The binder covered a largely helical surface of a ParE-like toxin domain protein from a type II toxin-antitoxin system of Petrotoga. On this surface, glutamates lay among leucines and an exposed tyrosine, next to a loop near the target's N-terminus.

Target sequence: MGEREENLQELSPKQLKEEIIKALENQPFPIFKRSLKNINNRNLLLKILESVLEINYDYTIGEMKTGNLRGIRAYKFIHDSVSYRLSYYVVNDGKIIITYIDIMKREDSYDNLKKYFQSRKSVLKQINEKGI

The binder was a nanobody of 121 residues, which began as: QVQLVESGGGLVQAGGSLRLSCAASGFTSNILATHWYRQAPGKEREWVAAIFSIQGTTHYADSVKGRFTISRDNAKNTVYLQMNSLKPEDTAVYYCNVEELLRRGGTYDYWGQGTQVTVSA

Predicted complex (target, then binder):
Amino acid sequence: MGEREENLQELSPKQLKEEIIKALENQPFPIFKRSLKNINNRNLLLKILESVLEINYDYTIGEMKTGNLRGIRAYKFIHDSVSYRLSYYVVNDGKIIITYIDIMKREDSYDNLKKYFQSRKSVLKQINEKGI
Amino acid sequence: QVQLVESGGGLVQAGGSLRLSCAASGFTSNILATHWYRQAPGKEREWVAAIFSIQGTTHYADSVKGRFTISRDNAKNTVYLQMNSLKPEDTAVYYCNVEELLRRGGTYDYWGQGTQVTVSA
Repeated sequence: MGEREENLQELSPKQLKEEIIKALENQPFPIFKRSLKNINNRNLLLKILESVLEINYDYTIGEMKTGNLRGIRAYKFIHDSVSYRLSYYVVNDGKIIITYIDIMKREDSYDNLKKYFQSRKSVLKQINEKGI
Repeated sequence: QVQLVESGGGLVQAGGSLRLSCAASGFTSNILATHWYRQAPGKEREWVAAIFSIQGTTHYADSVKGRFTISRDNAKNTVYLQMNSLKPEDTAVYYCNVEELLRRGGTYDYWGQGTQVTVSA
């Protein structure tokens, strides 16, 4: 009971990753799970979970990318003075469907997305055409 | 015993203001988000606004942006909805909803009983 009151409210990094996966509407891109696996800071994981919930409530809060990445949205959040991007795309197929792509630091995000889609051009073309 | 108690509803003329409160008690786990929903007679419940606990970010339905402000007083464990420039279309029962992140995983939603807001023309 005593000092363990804080632990009753405290989820482990593993549990938080499970909560993040549960919060997604669709299966994310495999790179999302890989990026998530490498994150063990509890507060960063809480912010990721919170950001997913925010996007689920209002997908327009992420800024739409331009150019080759048109259709992809990125939601910015800050952790320990570092800017992160949570990337996803949205299609309207009778209902709004949100698919998450990746989580990464801002300075890495554009180049890593371009590299990721170099071997997945047909998927990117669909995102370019259908993404809202 | 988790309790959500809404207050601050009432009758107000169009153009007026009201401040709703949602006082939360009995939570033993992390609150992730607090939302306001509203429901007018014969209509579906509609989401109005949210405040998220970790980052303090706020979000609003398009119909209330610029007029409503959600805020949180952590010391009182209370969330407020300041409603300005009220319109007859805002007439509804307003509900507080809290999302709790459970220790065993998963989230659980708690609902208050609602507070009536009536905006006369």

All structures and binding outcomes described here were computed, and none was measured experimentally. Residues are numbered sequentially along each chain rather than by an antibody scheme.

In the starting model, the binder's CDR2 lay along target residues L46 to I61, while CDR3 reached target L8, L11, E19 and L49. Each step mutated the baseline, meaning the best binder up to that point, and was compared with it.

## Step 1: positions 103 and 105

In the variant with R to K at position 103 and G to S at position 105, predicted recognition of the target improved over the baseline. In CDR3, R103 had rested against target L8, and G105 had grazed target E19 and K22. Neither replacement kept a steady contact, and binder G106 lost its backbone hydrogen bond to target E19. The contacts did not explain the gain, and neither mutation could be credited alone. Both were carried forward.

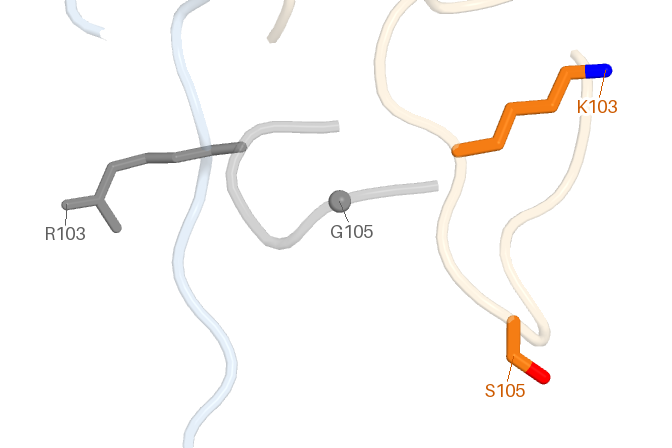
R to K at position 103 and G to S at position 105, with the old binder laid onto the new pose, old side chains gray, new ones orange, and no target residue (otherwise blue) near enough to draw. Here and below, any dashes link polar atoms that lie close in one sampled model; the text follows the consensus of the predictions, so the two can differ.

## Step 2: positions 32 and 102

When L to D at position 32 and L to F at position 102 were made, predicted affinity slipped. In CDR1, D32 gave up the leucine's contact with target L53. In CDR3, F102 settled against target L8, L11 and E19, where the leucine had made only glancing contact. The pose shifted, bringing binder I31 onto the target and taking binder L101 off target L49. Placing a charge near a hydrophobic patch may have outweighed the new packing, but the mutations were not separated. Neither was kept.

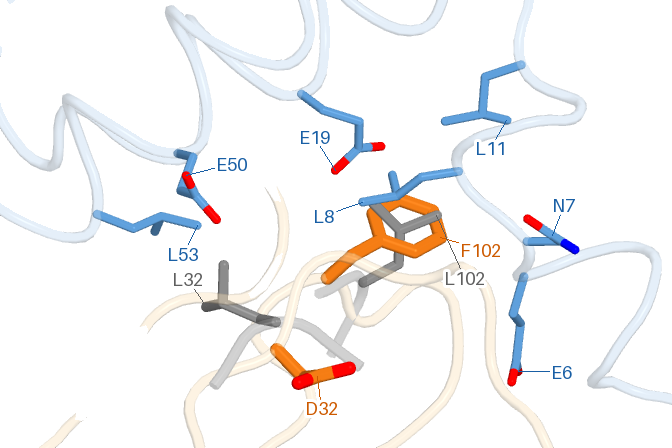
L to D at position 32 and L to F at position 102, with target L8, L11, E19 and L53.

## Step 3: position 52

The binder bearing F to K at position 52 was predicted to underperform the baseline by a wide margin. The CDR2 phenylalanine had lain against target E50 and E54, whereas the lysine variant could not be placed reliably. Although lysine complements glutamate in charge, the site seemed to need a broad nonpolar face against the glutamates' carbon chains.

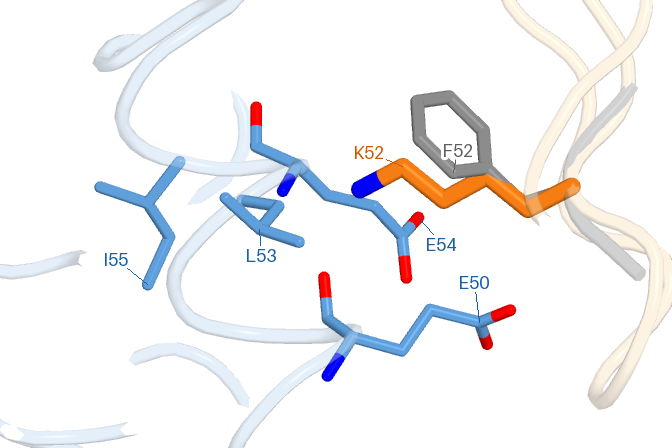
F to K at position 52, laid onto the earlier pose, with target E50, L53, E54 and I55.

## Step 4: position 54

Introduced into the baseline, I to S at position 54 produced a large loss in predicted binding. In CDR2, I54 had nestled against target L46, K47 and E50, with a backbone hydrogen bond to E50. The variant had no dependable pose. Serine could in principle make the same backbone bond, so the missing hydrophobic bulk was the likelier cause.

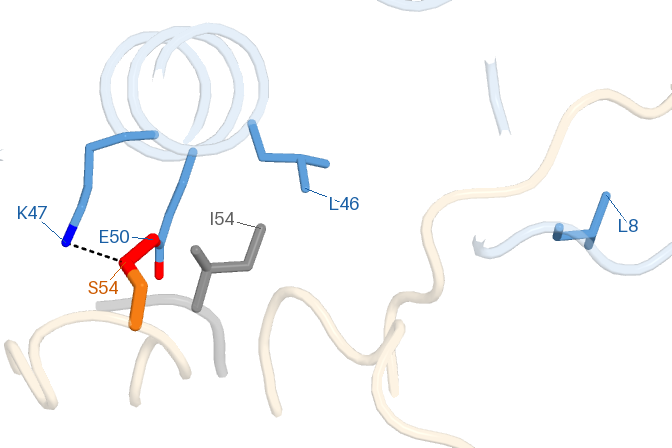
I to S at position 54, with target L8, L46, K47 and E50.

## Step 5: position 52

The variant with F to N at position 52 showed much poorer predicted binding. The ring that had covered target E50 and E54 was gone, and the binder's placement became uncertain. A small polar amide presumably could not supply the same packing surface.

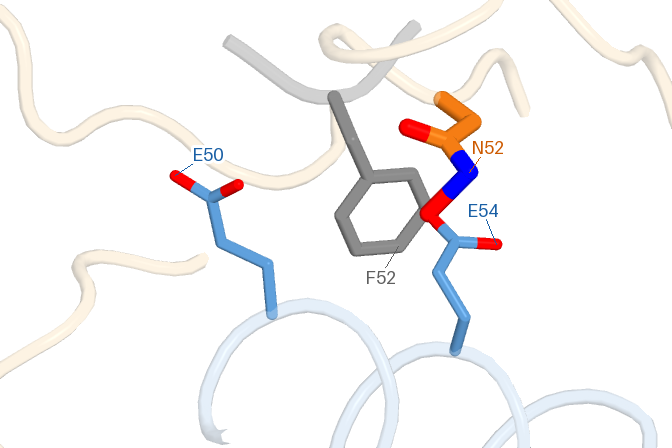
F to N at position 52, with target E50 and E54.

## Step 6: position 52

Taken on its own, F to R at position 52 appeared to strongly disfavor binding in the model. No reliable arrangement replaced the phenylalanine's contacts with target E50 and E54. Arginine is large and has a flat, charged tip, so size and planarity were apparently insufficient without nonpolar character.

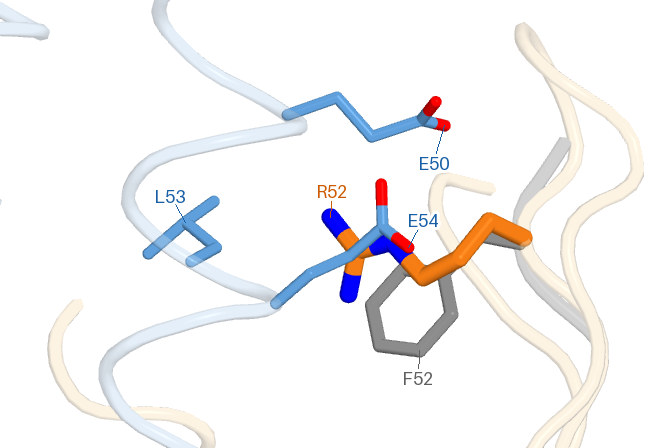
F to R at position 52, laid onto the earlier pose, with target E50, L53 and E54.

## Step 7: position 57

With T to I at position 57, predicted recognition of the target was far poorer than in the baseline. In CDR2, T57 had both touched and hydrogen-bonded to target E54, while the variant gave no trustworthy complex. Isoleucine is branched like threonine but bulkier and without a hydroxyl, which suggested that the carboxylate needed a compact polar partner here.

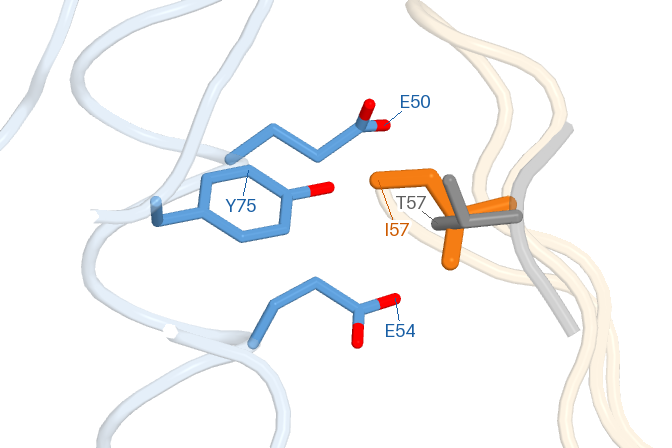
T to I at position 57, with target E50, E54 and Y75.

## Step 8: position 106

When G to R at position 106 was made, predicted affinity climbed. The CDR3 glycine had made no lasting contact, whereas arginine formed a salt bridge with target E25, a plausible benefit on this acidic surface. The pose also moved: binder T28 made a backbone-to-backbone hydrogen bond with target Q9, binder L32 met target L49, and binder L101 exchanged target L49 for L16. These changes may have shared in the gain. The variant became the baseline.

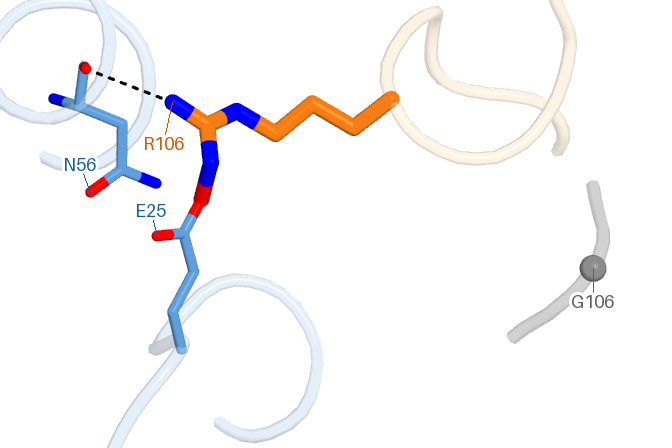
G to R at position 106, with the old binder laid onto the new pose beside target E25 and N56.

## Step 9: position 103

The binder bearing K to R at position 103 outperformed the baseline in predicted binding. Lysine had lacked a steady partner. The restored arginine formed salt bridges with target E6 and E19, lay against target E5, L11 and E19, and made a backbone hydrogen bond to E5. Its guanidinium group probably linked the carboxylates better than an amine could.

The pose shifted again. Binder N30 and Q55 bonded to the backbone of target L8 and K47, respectively, and binder R106 now paired with target E5. The contacts just gained by binder T28 and L32 were lost. The result hinted that serine had driven the gain in step 1, although the background had since changed. R103 was carried forward with S105 and R106.

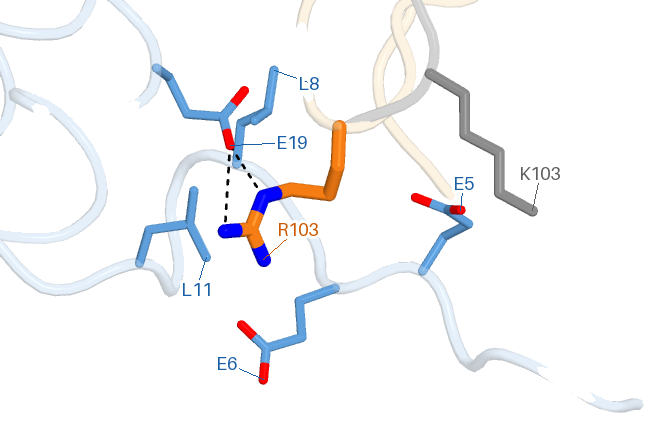
K to R at position 103, with target E5, E6, L8, L11 and E19.

## Step 10: position 104

Introduced into the baseline, R to G at position 104 produced essentially no net change in predicted binding. Glycine kept this CDR3 position's backbone hydrogen bond to target E19 but lost its contact with target K22. Binder R103 came near the like charge of K22 and lost its backbone bond to target E5. The side chain at position 104 seemed dispensable, though the baseline retained it.

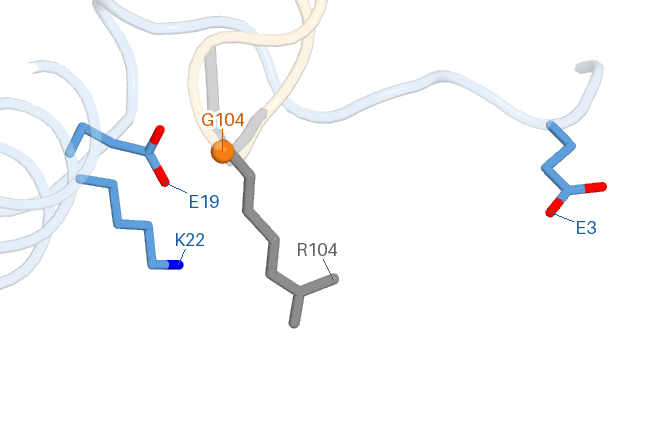
R to G at position 104, with target E3, E19 and K22.

## Step 11: positions 103 and 104

The variant with R to Y at both positions 103 and 104 showed poorer predicted binding. Binder Y103 hydrogen-bonded to target E6 and touched E6, L8 and L11, but both salt bridges were gone. Binder Y104 preserved the contacts with target E19 and K22. Lost charge pairing at position 103 was a likely cause, though it was not isolated.

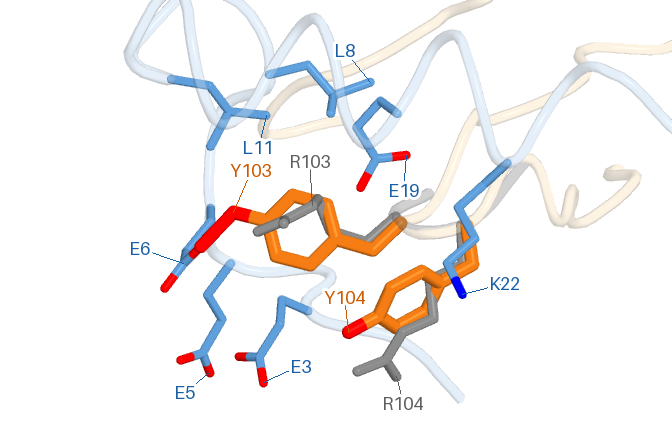
R to Y at positions 103 and 104, with target E6, L8, L11, E19 and K22.

## Step 12: position 52

Taken alone in the updated baseline, F to R at position 52 appeared to strongly disfavor modelled binding. Binder F52 by now contacted target Y57 as well as E50 and E54, and arginine again left the pose unresolved. The improved CDR3 apparently could not compensate for losing the ring.

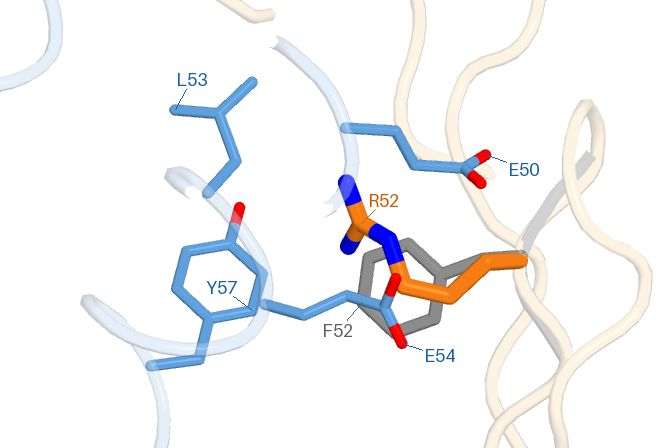
F to R at position 52, laid onto the earlier pose, with target E50, L53, E54 and Y57.

## Step 13: positions 103 and 104

In the variant with R to W at position 103 and R to L at position 104, computed recognition was far poorer than in the baseline. Binder W103 lay against target E5, L11 and Q15 without salt bridges, and binder L104 kept only the backbone bond to target E19. Binder S105 gained hydrogen bonds to E19, but binder R106 lost its salt bridge with target E5. Hydrophobic bulk seemed a poor substitute for positive charge in this loop.

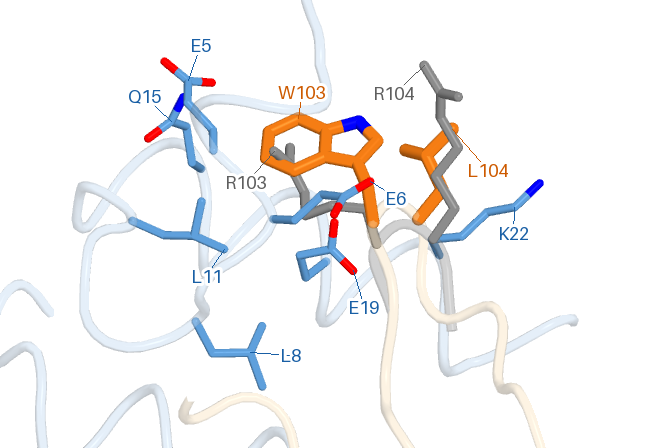
R to W at position 103 and R to L at position 104, with target E5, E6, L11, Q15 and E19.

## Step 14: positions 52 and 103

When F to K at position 52 and R to N at position 103 were made, predicted affinity fell steeply. The pair removed both the ring against target E50, E54 and Y57 and the charge facing target E6 and E19, and no credible pose emerged. The lysine had been very damaging alone in step 3, so the asparagine's share could not be judged.

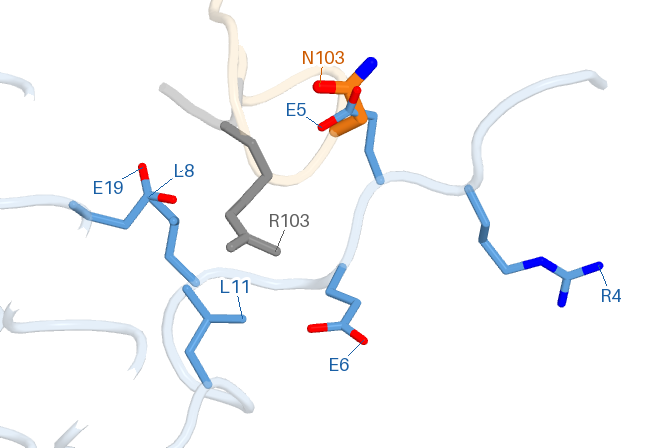
R to N at position 103, laid onto the earlier pose, with target E5, E6, L11 and E19.

## Step 15: position 54

The binder bearing I to R at position 54 was predicted to fall far short of the baseline. Isoleucine had fitted against target L46 and E50, whereas the arginine variant could not be positioned with confidence, despite the nearby glutamate. Together with the serine result, this pointed to a need for hydrophobic packing.

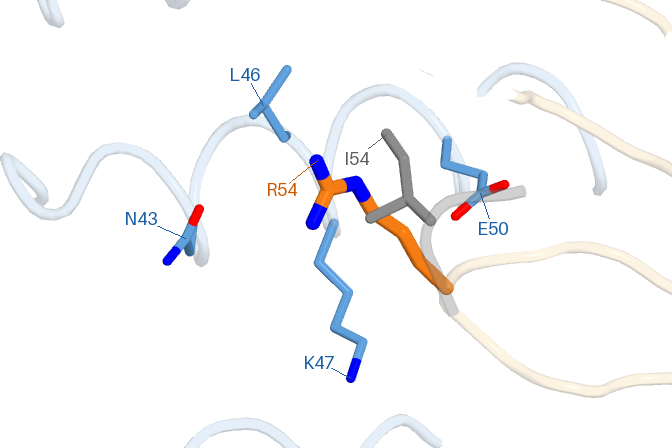
I to R at position 54, with target N43, L46, K47 and E50.

## Step 16: positions 30 and 102

Introduced together, N to P at position 30 and L to R at position 102 produced a large loss in predicted binding. In CDR1, proline touched target L8 but lost the asparagine's hydrogen bond to its backbone. Binder L102 had rested on target E5, whereas R102 only brushed target L8 and L11. Binder R103 lost its backbone bond to target E5 and its salt bridge with E6, and binder R106 lost its bridge to E5. Either mutation may have disturbed this network.

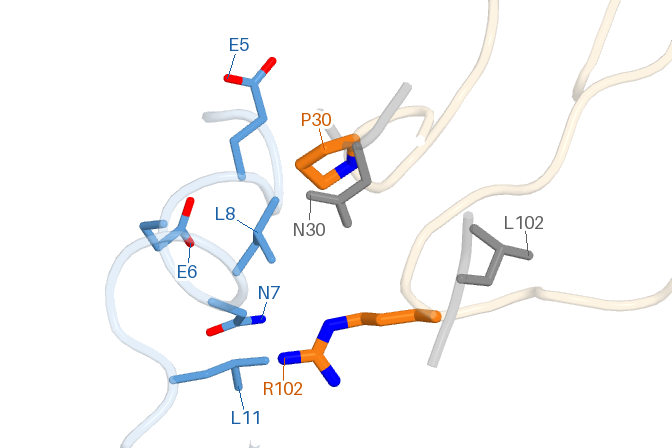
N to P at position 30 and L to R at position 102, with target E5, E6, L8 and L11.

## The resulting design

The best design was that of step 9, with far better predicted binding than the start. Its net mutations were G to S at position 105, where serine now touched target A23, and G to R at position 106.

Final sequence: QVQLVESGGGLVQAGGSLRLSCAASGFTSNILATHWYRQAPGKEREWVAAIFSIQGTTHYADSVKGRFTISRDNAKNTVYLQMNSLKPEDTAVYYCNVEELLRRSRTYDYWGQGTQVTVSA

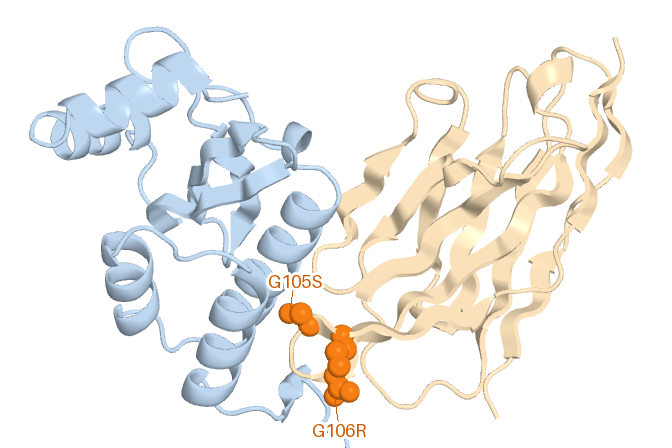
The final complex, with the target pale blue, the binder pale orange and the side chains that differ from the start as orange spheres.

The predictions favored a binder anchored through CDR2, with an aromatic ring at position 52 against target E50, E54 and Y57, a hydrophobic side chain at position 54 beside target L46, and a small hydrogen-bond donor at position 57 for target E54. In CDR3 they favored arginines at positions 103 and 106, paired with target E5, E6 and E19, while position 104 seemed to contribute mainly its backbone. They disfavored polar or charged residues at binder positions 52 and 54, isoleucine at 57, and combinations that broke the CDR3 salt bridges. Positive charge appeared to help on this acidic surface where it reached a carboxylate without displacing nonpolar packing.